The target is a peptidase C14 caspase domain-containing protein from unclassified Chloroflexota.

Target sequence: MVTEKRFALFIATSEYKGSKFKSLPSSVNDVERLGRVLKDPNIDGFMSVKTVANRPTNTVCKAISQFIEDKKQSDVLLVYYSGHGVLDSDGSLCLPLRDTEKRYLSATALEAEFITREMDKKDWDVWC

Starting nanobody sequence, numbered sequentially: EVQLVESGGGLVQAGGSLRLSCVASGITVSDYSLAWYRQPPGNERDWVATIYEDGIYYADSVKGRFTVSRDNAKNTLYLQMNSLEPEDTATYYCWDENNFIWGQGTLVTVSS

Predicted structure:
């Protein structure tokens, strides 16, 4: 019996450079607990679960792009984030990472829209 | 089956040095993101350092004092700890962030 393949990428930040964002030790615990559930074959185990914890923004953005790039349209992809969430001056959701500078939020944080745009690149053909 | 076994902990005076080892089986350390965490007595586990394909990342509290390295021939991850302080007292764990496997830990005690 052929089933769809399921892949997950977890993004967690528990320690932030400097003191502008409060440390979140629970963010790593959250991804650990979720990861064990998703990989359990008794709960339709995921083919793979990858974690990027306590990494700078450019590394995380690259990881997201690489995660999506080698997947098929029939695959189910989950991107999970545990950490702080902050709205920028335009009301866009920003996800601060290890090296995010609060003064330059939009330039140094992971924008939630980045994830959406990268996942949308896999919608190859649009029938109109 | 993935297993991680830490060793090298012990008692050391403040200002001293210690090297911890994490021997991996079931994975190849050069291909995986492995991390060091520590749990001080009565406290939560704190991130210490991670080795990733593009680099090695350190918590601010250990940067400049601790160094992560690996020996691919021995399938071993190392944590070199220099200029130890009493605040570094903790059980140190190796963690495979992709398989969600912890080692059993090795205790480091830094006396003043």
């Amino acid at each position: 019996m052929v089933t769809e393949k399921r892949f997950a990428l977890f993004i967690a930040t528990s320690e932030y450079k400097g003191s502008k964002f409060k440390s979140l030790p629970s963010s790593v615990n959250d991804v650990e607990r979720l990861g064990r559930v998703l990989k359990d074959p008794n709960i339709d185990g995921f083919m793979s679960v990858k974690t990027v914890a306590n990494r700078p923004t450019n590394t995380v953005c690259k990881a997201i792009s690489q995660f999506i790039e080698d997947k098929k349209q029939s695959d189910v992809l989950l991107v999970y984030y545990s950490g702080h969430g902050v709205l920028d001056s335009d009301g866009s959701l920003c996800l601060p990472l290890r090296d995010t500078e609060k003064r330059y939020l939009s330039a140094t944080a992971l924008e939630a829209e980045f994830i959406t745009r990268e996942m949308d690149k896999k919608d190859w053909d649009v029938w109109c | 089956e993935v297993q991680l076994v830490e060793s090298g902990g012990g008692l050391v005076q403040a200002g001293g040095s210690l090297r911890l080892s994490c021997v991996a089986s079931g994975i190849t350390v050069s291909d995986y993101s492995l991390a060091w965490y520590r749990q001080p007595p009565g406290n939560e586990r704190d991130w210490v350092a991670t080795i990733y394909e593009d680099g090695i990342y350190y918590a601010d509290s250990v940067k400049g004092r601790f160094t992560v390295s690996r020996d691919n021939a021995k399938n071993t991850l190392y944590l070199q700890m220099n200029s130890l302080e009493p605040e570094d007292t903790a059980t140190y764990y190796c963690w495979d962030e992709n398989n969600f496997i912890w080692g059993q830990g090795t205790l480091v005690t830094v006396s003043s």

All structures and binding effects described here are computed predictions, not experimental observations.

The first design changes nanobody tyrosine 57 to glutamate in CDR2, and glutamate 97 to isoleucine and phenylalanine 100 to glutamine in CDR3. What these substitutions do is sharply reduce predicted binding. Originally, Tyr57 lies against target Arg55 and Pro56 and hydrogen-bonds to Thr59, Glu97 forms a salt bridge with target Arg55, and Phe100 nestles among target Phe10, Glu32, Gly35, Lys39 and Val49. The variant cannot be placed reliably, and the three effects cannot be separated.

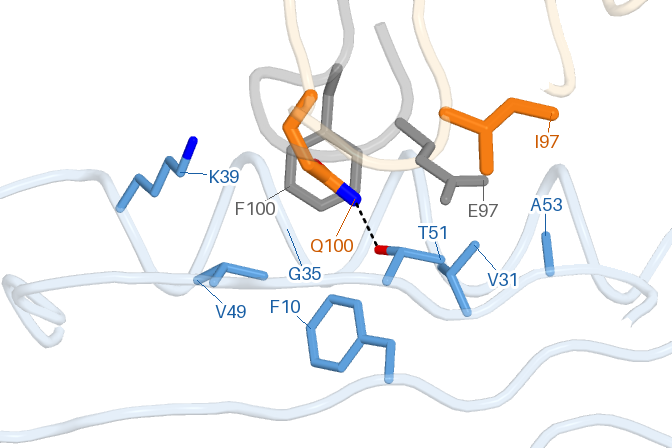
Phenylalanine 100 to glutamine and glutamate 97 to isoleucine near target Phe10, Val49 and Thr51, with old side chains gray, new ones orange and target residues blue. Throughout, dashed lines are the polar contacts of just the one model drawn; some don't hold up in repeat predictions, and the text doesn't count them.

Returning to the starting sequence, the next design changes only phenylalanine 100 to isoleucine. The predicted interaction suffers greatly. No dependable binding mode remains, suggesting that hydrophobicity alone is insufficient: a short, branched chain may not fill the space the ring occupies between the target's helix and strands.

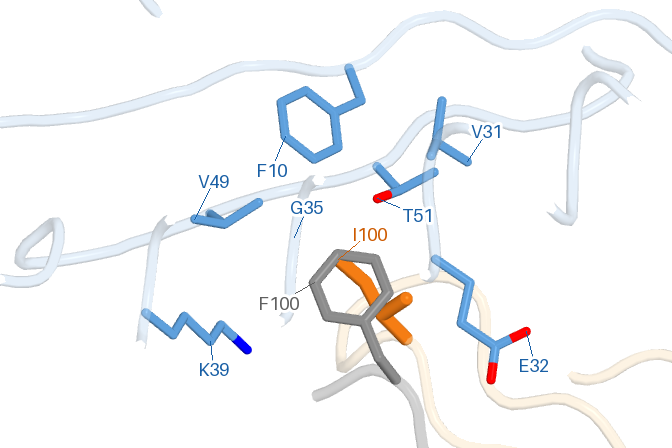
Phenylalanine 100 to isoleucine near target Phe10, Gly35 and Val49.

Under tyrosine 32 to asparagine in CDR1, with tyrosine 57 to aspartate and alanine 59 to valine in CDR2, the interface is predicted to become stronger. Asp57 trades the tyrosine's contacts for salt bridges to target Arg55 and Arg98, although binder Ser33 loses its hydrogen bond to the former and binder Asp60 its salt bridge to the latter. Position 32 makes no lasting contact either way, and Val59 only grazes target Glu15. Charge pairing is thus a plausible, though not isolated, cause. This becomes the best design so far, and each later design builds on the current best.

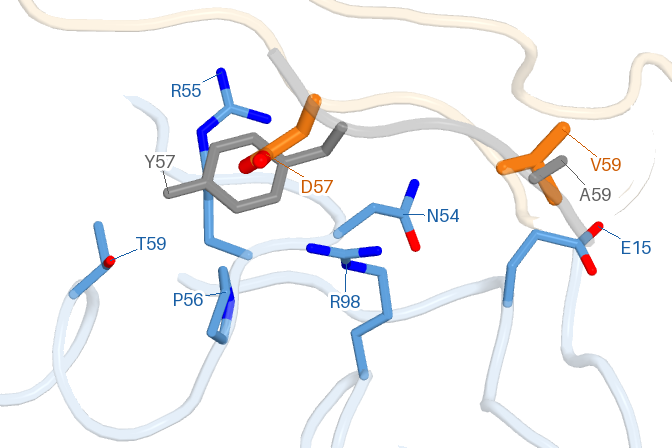
Tyrosine 57 to aspartate and alanine 59 to valine near target Glu15, Arg55 and Arg98.

What changing aspartate 57 to tyrosine, phenylalanine 100 to arginine and isoleucine 101 to phenylalanine does is greatly reduce modelled binding. The variant's placement is uncertain. Ile101 has no stable contact to lose, but the Asp57 salt bridges go, and a positive charge probably sits poorly beside target Arg36 and Lys39.

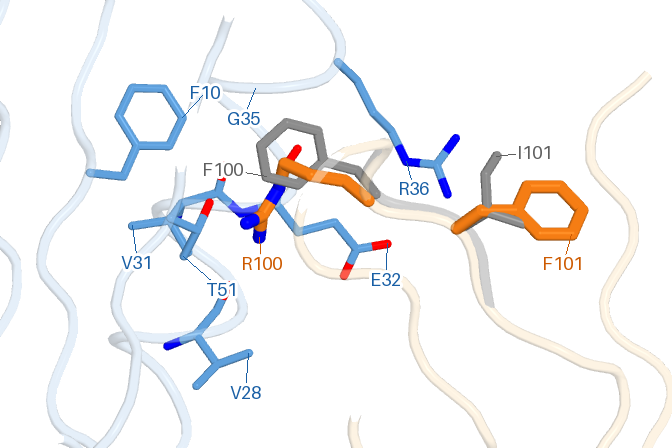
Phenylalanine 100 to arginine and isoleucine 101 to phenylalanine, overlaid on the earlier pose near target Phe10, Glu32 and Arg36.

With glutamate 97 to threonine, the predicted interaction suffers. Thr97 keeps the backbone hydrogen bond to target Thr51 but no longer packs against it, perhaps loosening CDR3. Binder Phe100 also loses its backbone bond to target Arg36, and binder Asp57 parts from target Arg98.

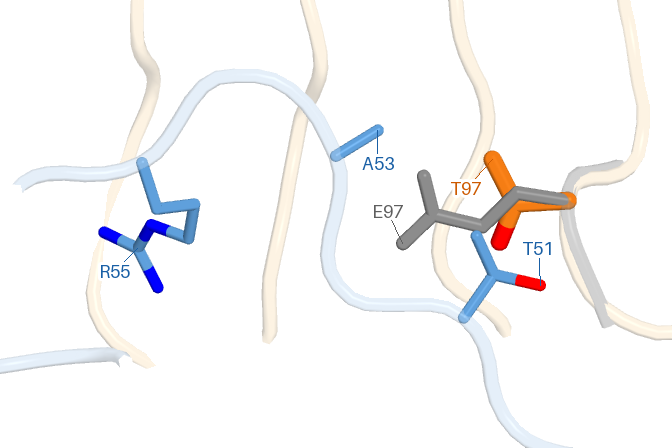
Glutamate 97 to threonine near target Thr51, Ala53 and Arg55.

Under threonine 50 to glutamine in CDR2 and asparagine 99 to tryptophan in CDR3, the interface is expected to become much weaker. Thr50 has no persistent target partner, whereas Asn99 hydrogen-bonds to target Lys39. Replacing that small amide with a bulky ring may be why no convincing complex emerges.

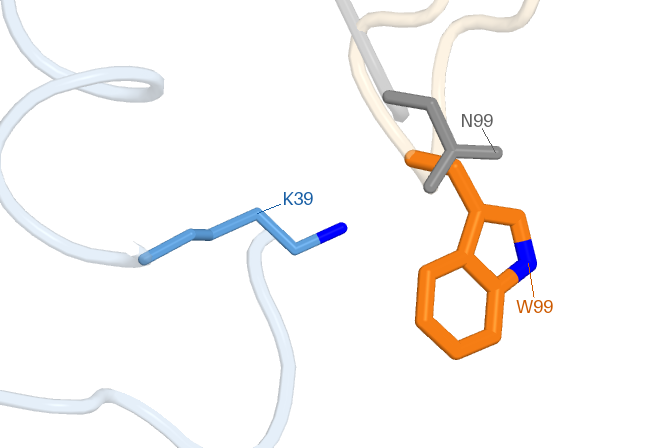
Asparagine 99 to tryptophan beside target Lys39.

What glutamate 97 to proline does is boost predicted binding. Unlike threonine, proline preserves both the backbone bond and the packing with target Thr51, and its ring may steady the loop. Binder Val59 and Trp95 settle against target Glu15 and Glu32 respectively, while binder Asp60 replaces Asp57 in pairing with target Arg98. Pro97 is carried forward in the best design so far.

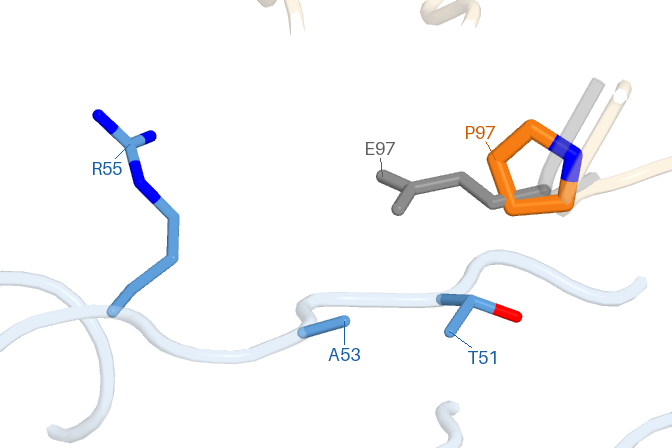
Glutamate 97 to proline near target Thr51, Ala53 and Arg55.

With valine 59 to alanine and phenylalanine 100 to asparagine, the modelled interaction suffers badly. The nanobody finds no clear orientation. Alanine offers less surface to target Glu15, and a small amide probably cannot replace the ring against target Phe10, Val31 and Val49.

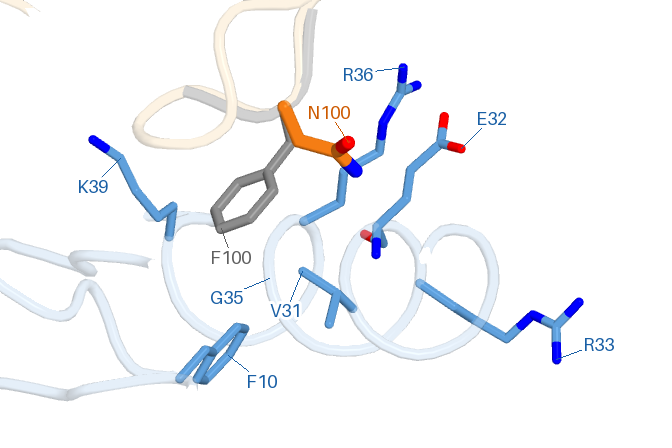
Phenylalanine 100 to asparagine, overlaid on the earlier pose near target Phe10, Val31 and Gly35.

Under aspartate 54 to proline, valine 59 to arginine and phenylalanine 100 to histidine, the predicted interface becomes far weaker. The substitutions remove a CDR2 salt bridge from Asp54 to target Arg55, replace the compact valine beside target Glu15, and make the ring at 100 more polar. Without a trustworthy structure, any could be responsible.

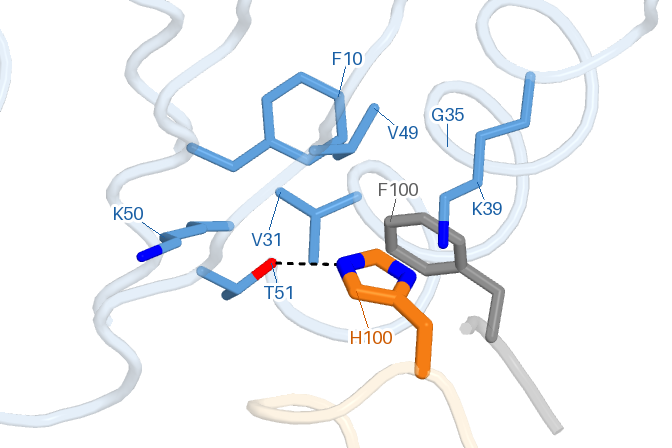
Phenylalanine 100 to histidine near target Phe10, Val31 and Val49.

The effect of aspartate 54 to glutamate, asparagine 98 to lysine and asparagine 99 to serine is to cut predicted binding severely. Binder Asn98 normally hydrogen-bonds to the backbone of target Thr51. The new contacts are unresolved, but lysine may be repelled by target Lys50, and serine may fall short of target Lys39. Glu54 keeps the charge that pairs with target Arg55 but alters its reach.

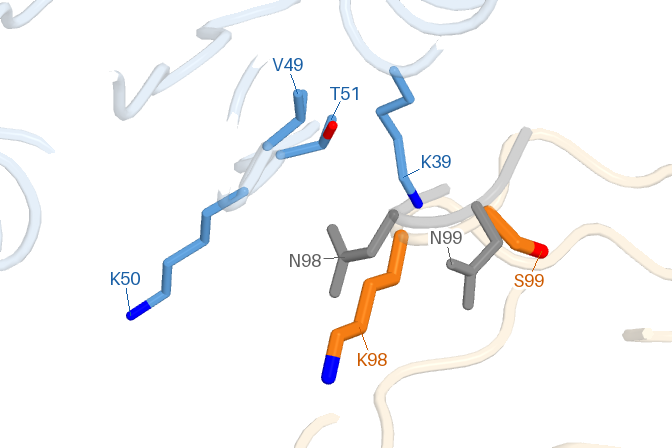
Asparagine 98 to lysine and asparagine 99 to serine near target Lys39, Lys50 and Thr51.

With tyrosine 52 to tryptophan, valine 59 to tyrosine and tryptophan 95 to lysine, the computed interaction suffers heavily. In CDR2, Tyr52 bonds to the backbone of target Ala53 and rests on Arg55, while in CDR3 Trp95 covers target Val28 and Glu32. Larger rings may crowd CDR2, and lysine lacks tryptophan's broad face, though no reliable complex confirms either explanation.

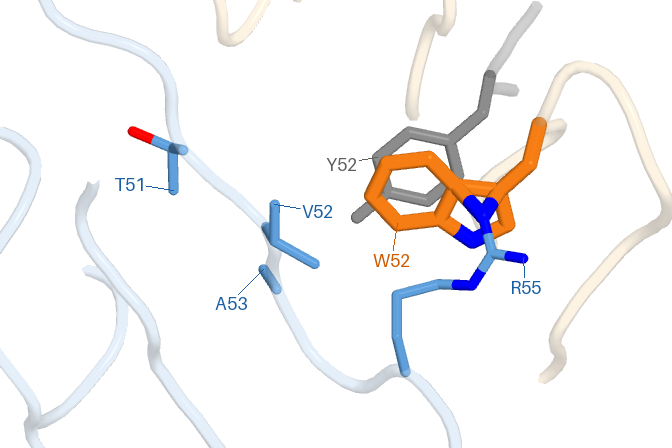
Tyrosine 52 to tryptophan near target Val52, Ala53 and Arg55.

Under valine 59 to glutamate, proline 97 to glutamine and asparagine 99 to tryptophan, the interface is predicted to weaken greatly. Its geometry is left in doubt. Glu59 would bring like charge toward target Glu15, while CDR3 gives up both the proline against target Thr51 and the amide that bonds to target Lys39.

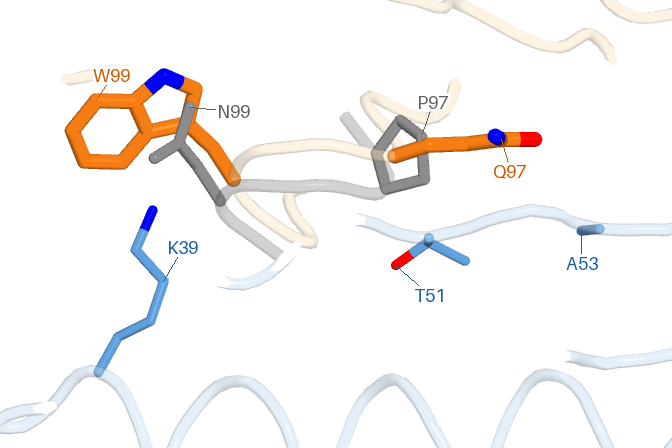
Proline 97 to glutamine and asparagine 99 to tryptophan near target Lys39, Thr51 and Ala53.

What asparagine 99 to tyrosine does, on its own, is drastically reduce predicted binding. The nanobody no longer docks convincingly. As the tryptophan-containing designs also suggest, the site beside target Lys39 seems to suit a compact hydrogen-bond acceptor better than an aromatic ring.

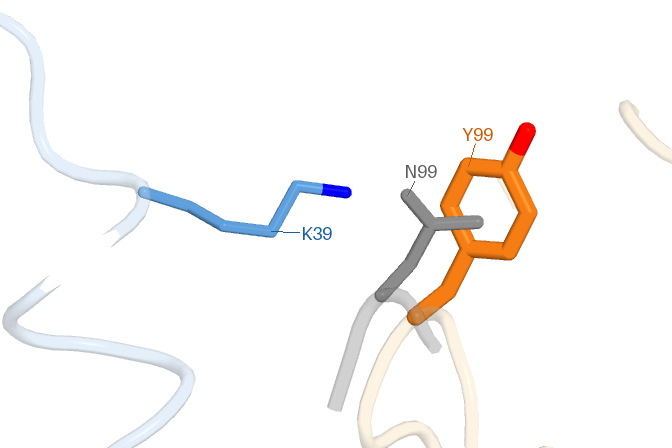
Asparagine 99 to tyrosine beside target Lys39.

With valine 59 to alanine, asparagine 98 to aspartate and phenylalanine 100 to histidine, the predicted interaction suffers greatly. His100 still meets target Phe10 and Gly35 and bonds to the Val31 backbone, but loses Lys39 and Val49. Neither Asp98 nor Pro97 now hydrogen-bonds to target Thr51, and Ala59 scarcely reaches target Glu15. CDR3 appears to slip from the target strand, and gains elsewhere, including a bond from binder Glu44 to target Asn29, do not compensate.

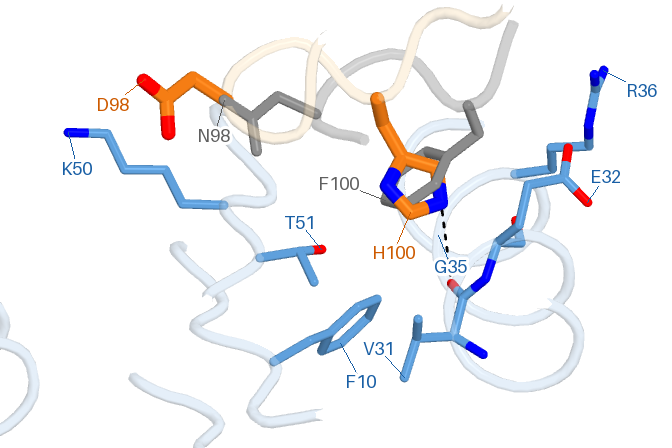
Phenylalanine 100 to histidine and asparagine 98 to aspartate near target Phe10, Val31, Lys50 and Thr51.

Under aspartate 57 to serine and valine 59 to alanine, the modelled interface becomes much weaker. Serine cannot form the salt bridge to target Arg55, and alanine probably loosens packing on target Glu15, leaving no well-defined complex. The starting design accommodates Ala59, which points tentatively to position 57, where serine offers neither aspartate's charge nor tyrosine's surface.

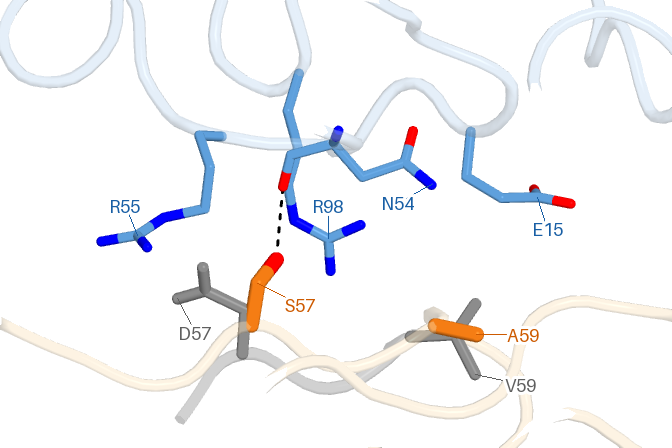
Aspartate 57 to serine and valine 59 to alanine near target Glu15, Arg55 and Arg98.

The effect of valine 59 to threonine, asparagine 98 to arginine and phenylalanine 100 to tryptophan is to lower predicted binding steeply. No arrangement is credible. Tryptophan may be too large for the site at target Phe10, arginine replaces the amide bonded to target Thr51 with a charge near Lys50, and threonine adds polarity against target Glu15.

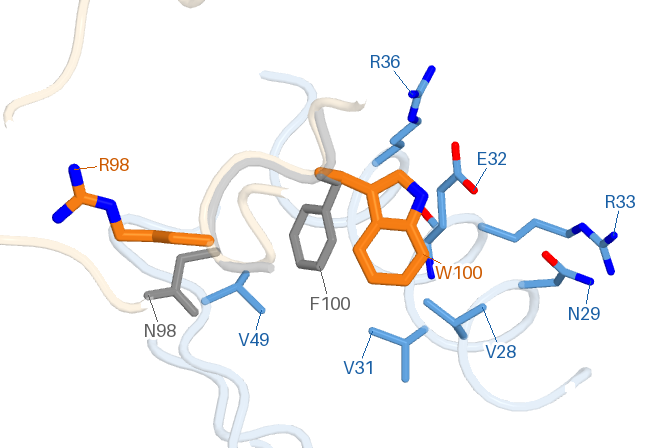
Phenylalanine 100 to tryptophan and asparagine 98 to arginine, overlaid on the earlier pose near target Val31, Glu32 and Val49.

With glutamate 53 to aspartate and tyrosine 58 to aspartate, both in CDR2, the predicted interaction benefits. The contacts do not explain why: position 53 has no consistent partner before or after, and position 58 keeps its backbone hydrogen bond to target Arg98. Added negative charge near the target's arginines may help. Both substitutions join the best design so far.

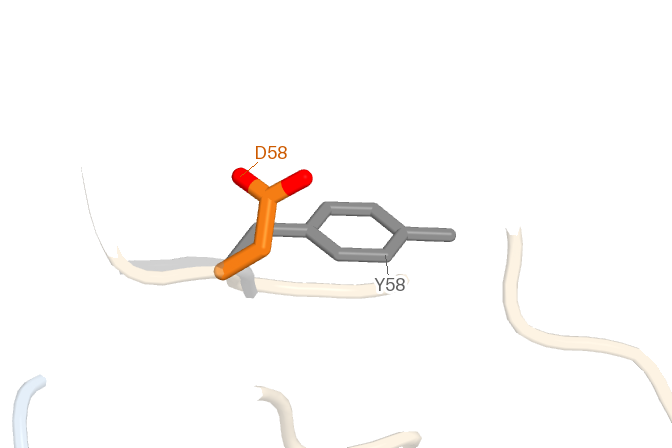
Tyrosine 58 to aspartate, with no target residue close enough to be drawn.

Under tyrosine 52 to aspartate, tryptophan 95 to arginine and phenylalanine 100 to isoleucine, the interface is expected to become far weaker. Aromatic packing is removed at target Arg55, Val28 and Phe10 respectively, and the nanobody cannot be positioned with confidence. Ile100, already damaging alone, could be sufficient explanation.

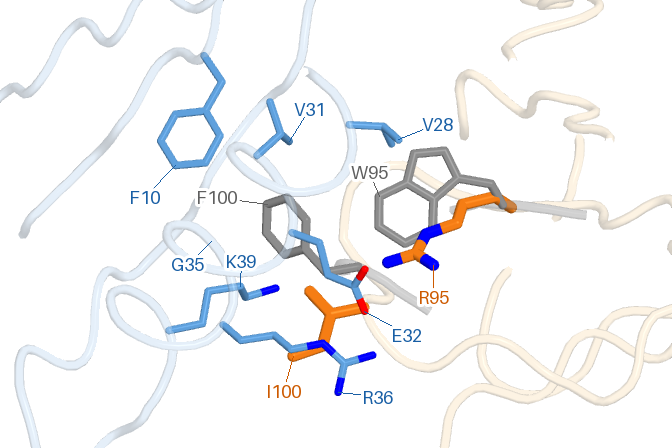
Phenylalanine 100 to isoleucine and tryptophan 95 to arginine, overlaid on the earlier pose near target Phe10, Val28 and Glu32.

What changing tyrosine 52 to arginine, proline 97 to leucine and phenylalanine 100 to leucine does is greatly reduce predicted binding. The bound arrangement is again uncertain. Arg52 would face the like charge of target Arg55, Leu97 relaxes the loop beside target Thr51, and Leu100 presumably fits against target Phe10 less well than a flat ring.

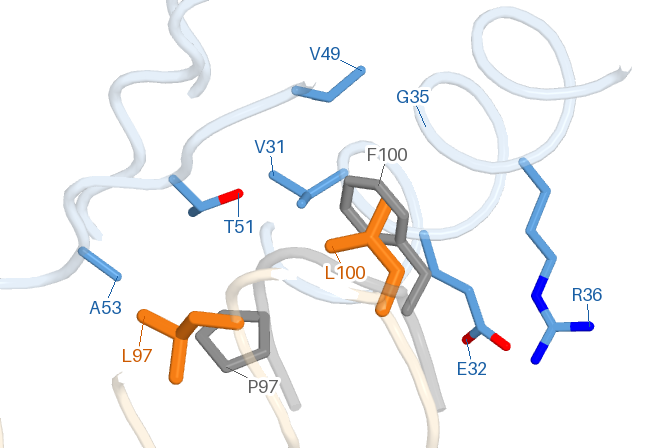
Phenylalanine 100 to leucine and proline 97 to leucine, overlaid on the earlier pose near target Val31, Val49 and Thr51.

The best design overall carries tyrosine 32 to asparagine, glutamate 53 to aspartate, tyrosine 57 to aspartate, tyrosine 58 to aspartate, alanine 59 to valine and glutamate 97 to proline. It is predicted to bind far better than the starting nanobody, through a confidently modelled interface.

Final sequence: EVQLVESGGGLVQAGGSLRLSCVASGITVSDNSLAWYRQPPGNERDWVATIYDDGIDDVDSVKGRFTVSRDNAKNTLYLQMNSLEPEDTATYYCWDPNNFIWGQGTLVTVSS

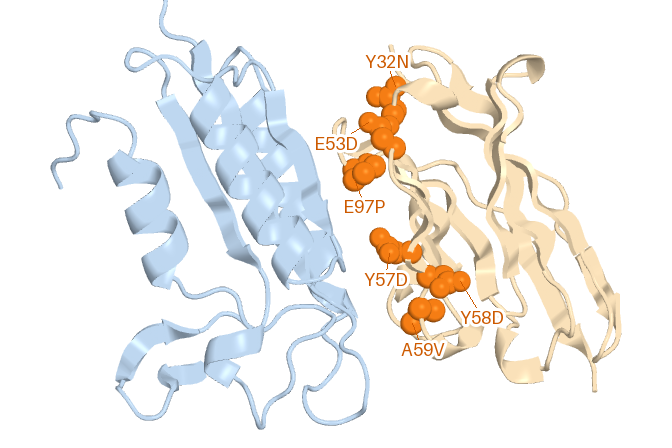
The whole final complex, with the target pale blue, the binder pale orange and side chains that differ from the start as orange spheres.

Against this target, the predictions favor a CDR3 that fits closely against both helix and strand. Single substitutions give the firmest evidence: phenylalanine at binder position 100 for the hydrophobic site around target Phe10, Val31 and Val49, a compact asparagine at 99 for target Lys39, and proline at 97 against target Thr51. Binder Asn98, Trp95 and Tyr52 also appear worth keeping, although they are changed only in combination.

In and around CDR2, the predictions favor acidic side chains, with Asp54 and Asp57 pairing with target Arg55 and framework Asp60 with target Lys17 and Arg98, alongside a valine at 59 against target Glu15. The binder's framework residues Tyr37, Glu44, Trp47 and Trp102 add packing but remain untested. The predictions disfavor every replacement tried for Phe100, mostly in combination, as well as aromatic rings at 99 and threonine at 97. More tentatively, they argue against positive charge at 52 or 98, where it would face the target's arginine and lysine side chains.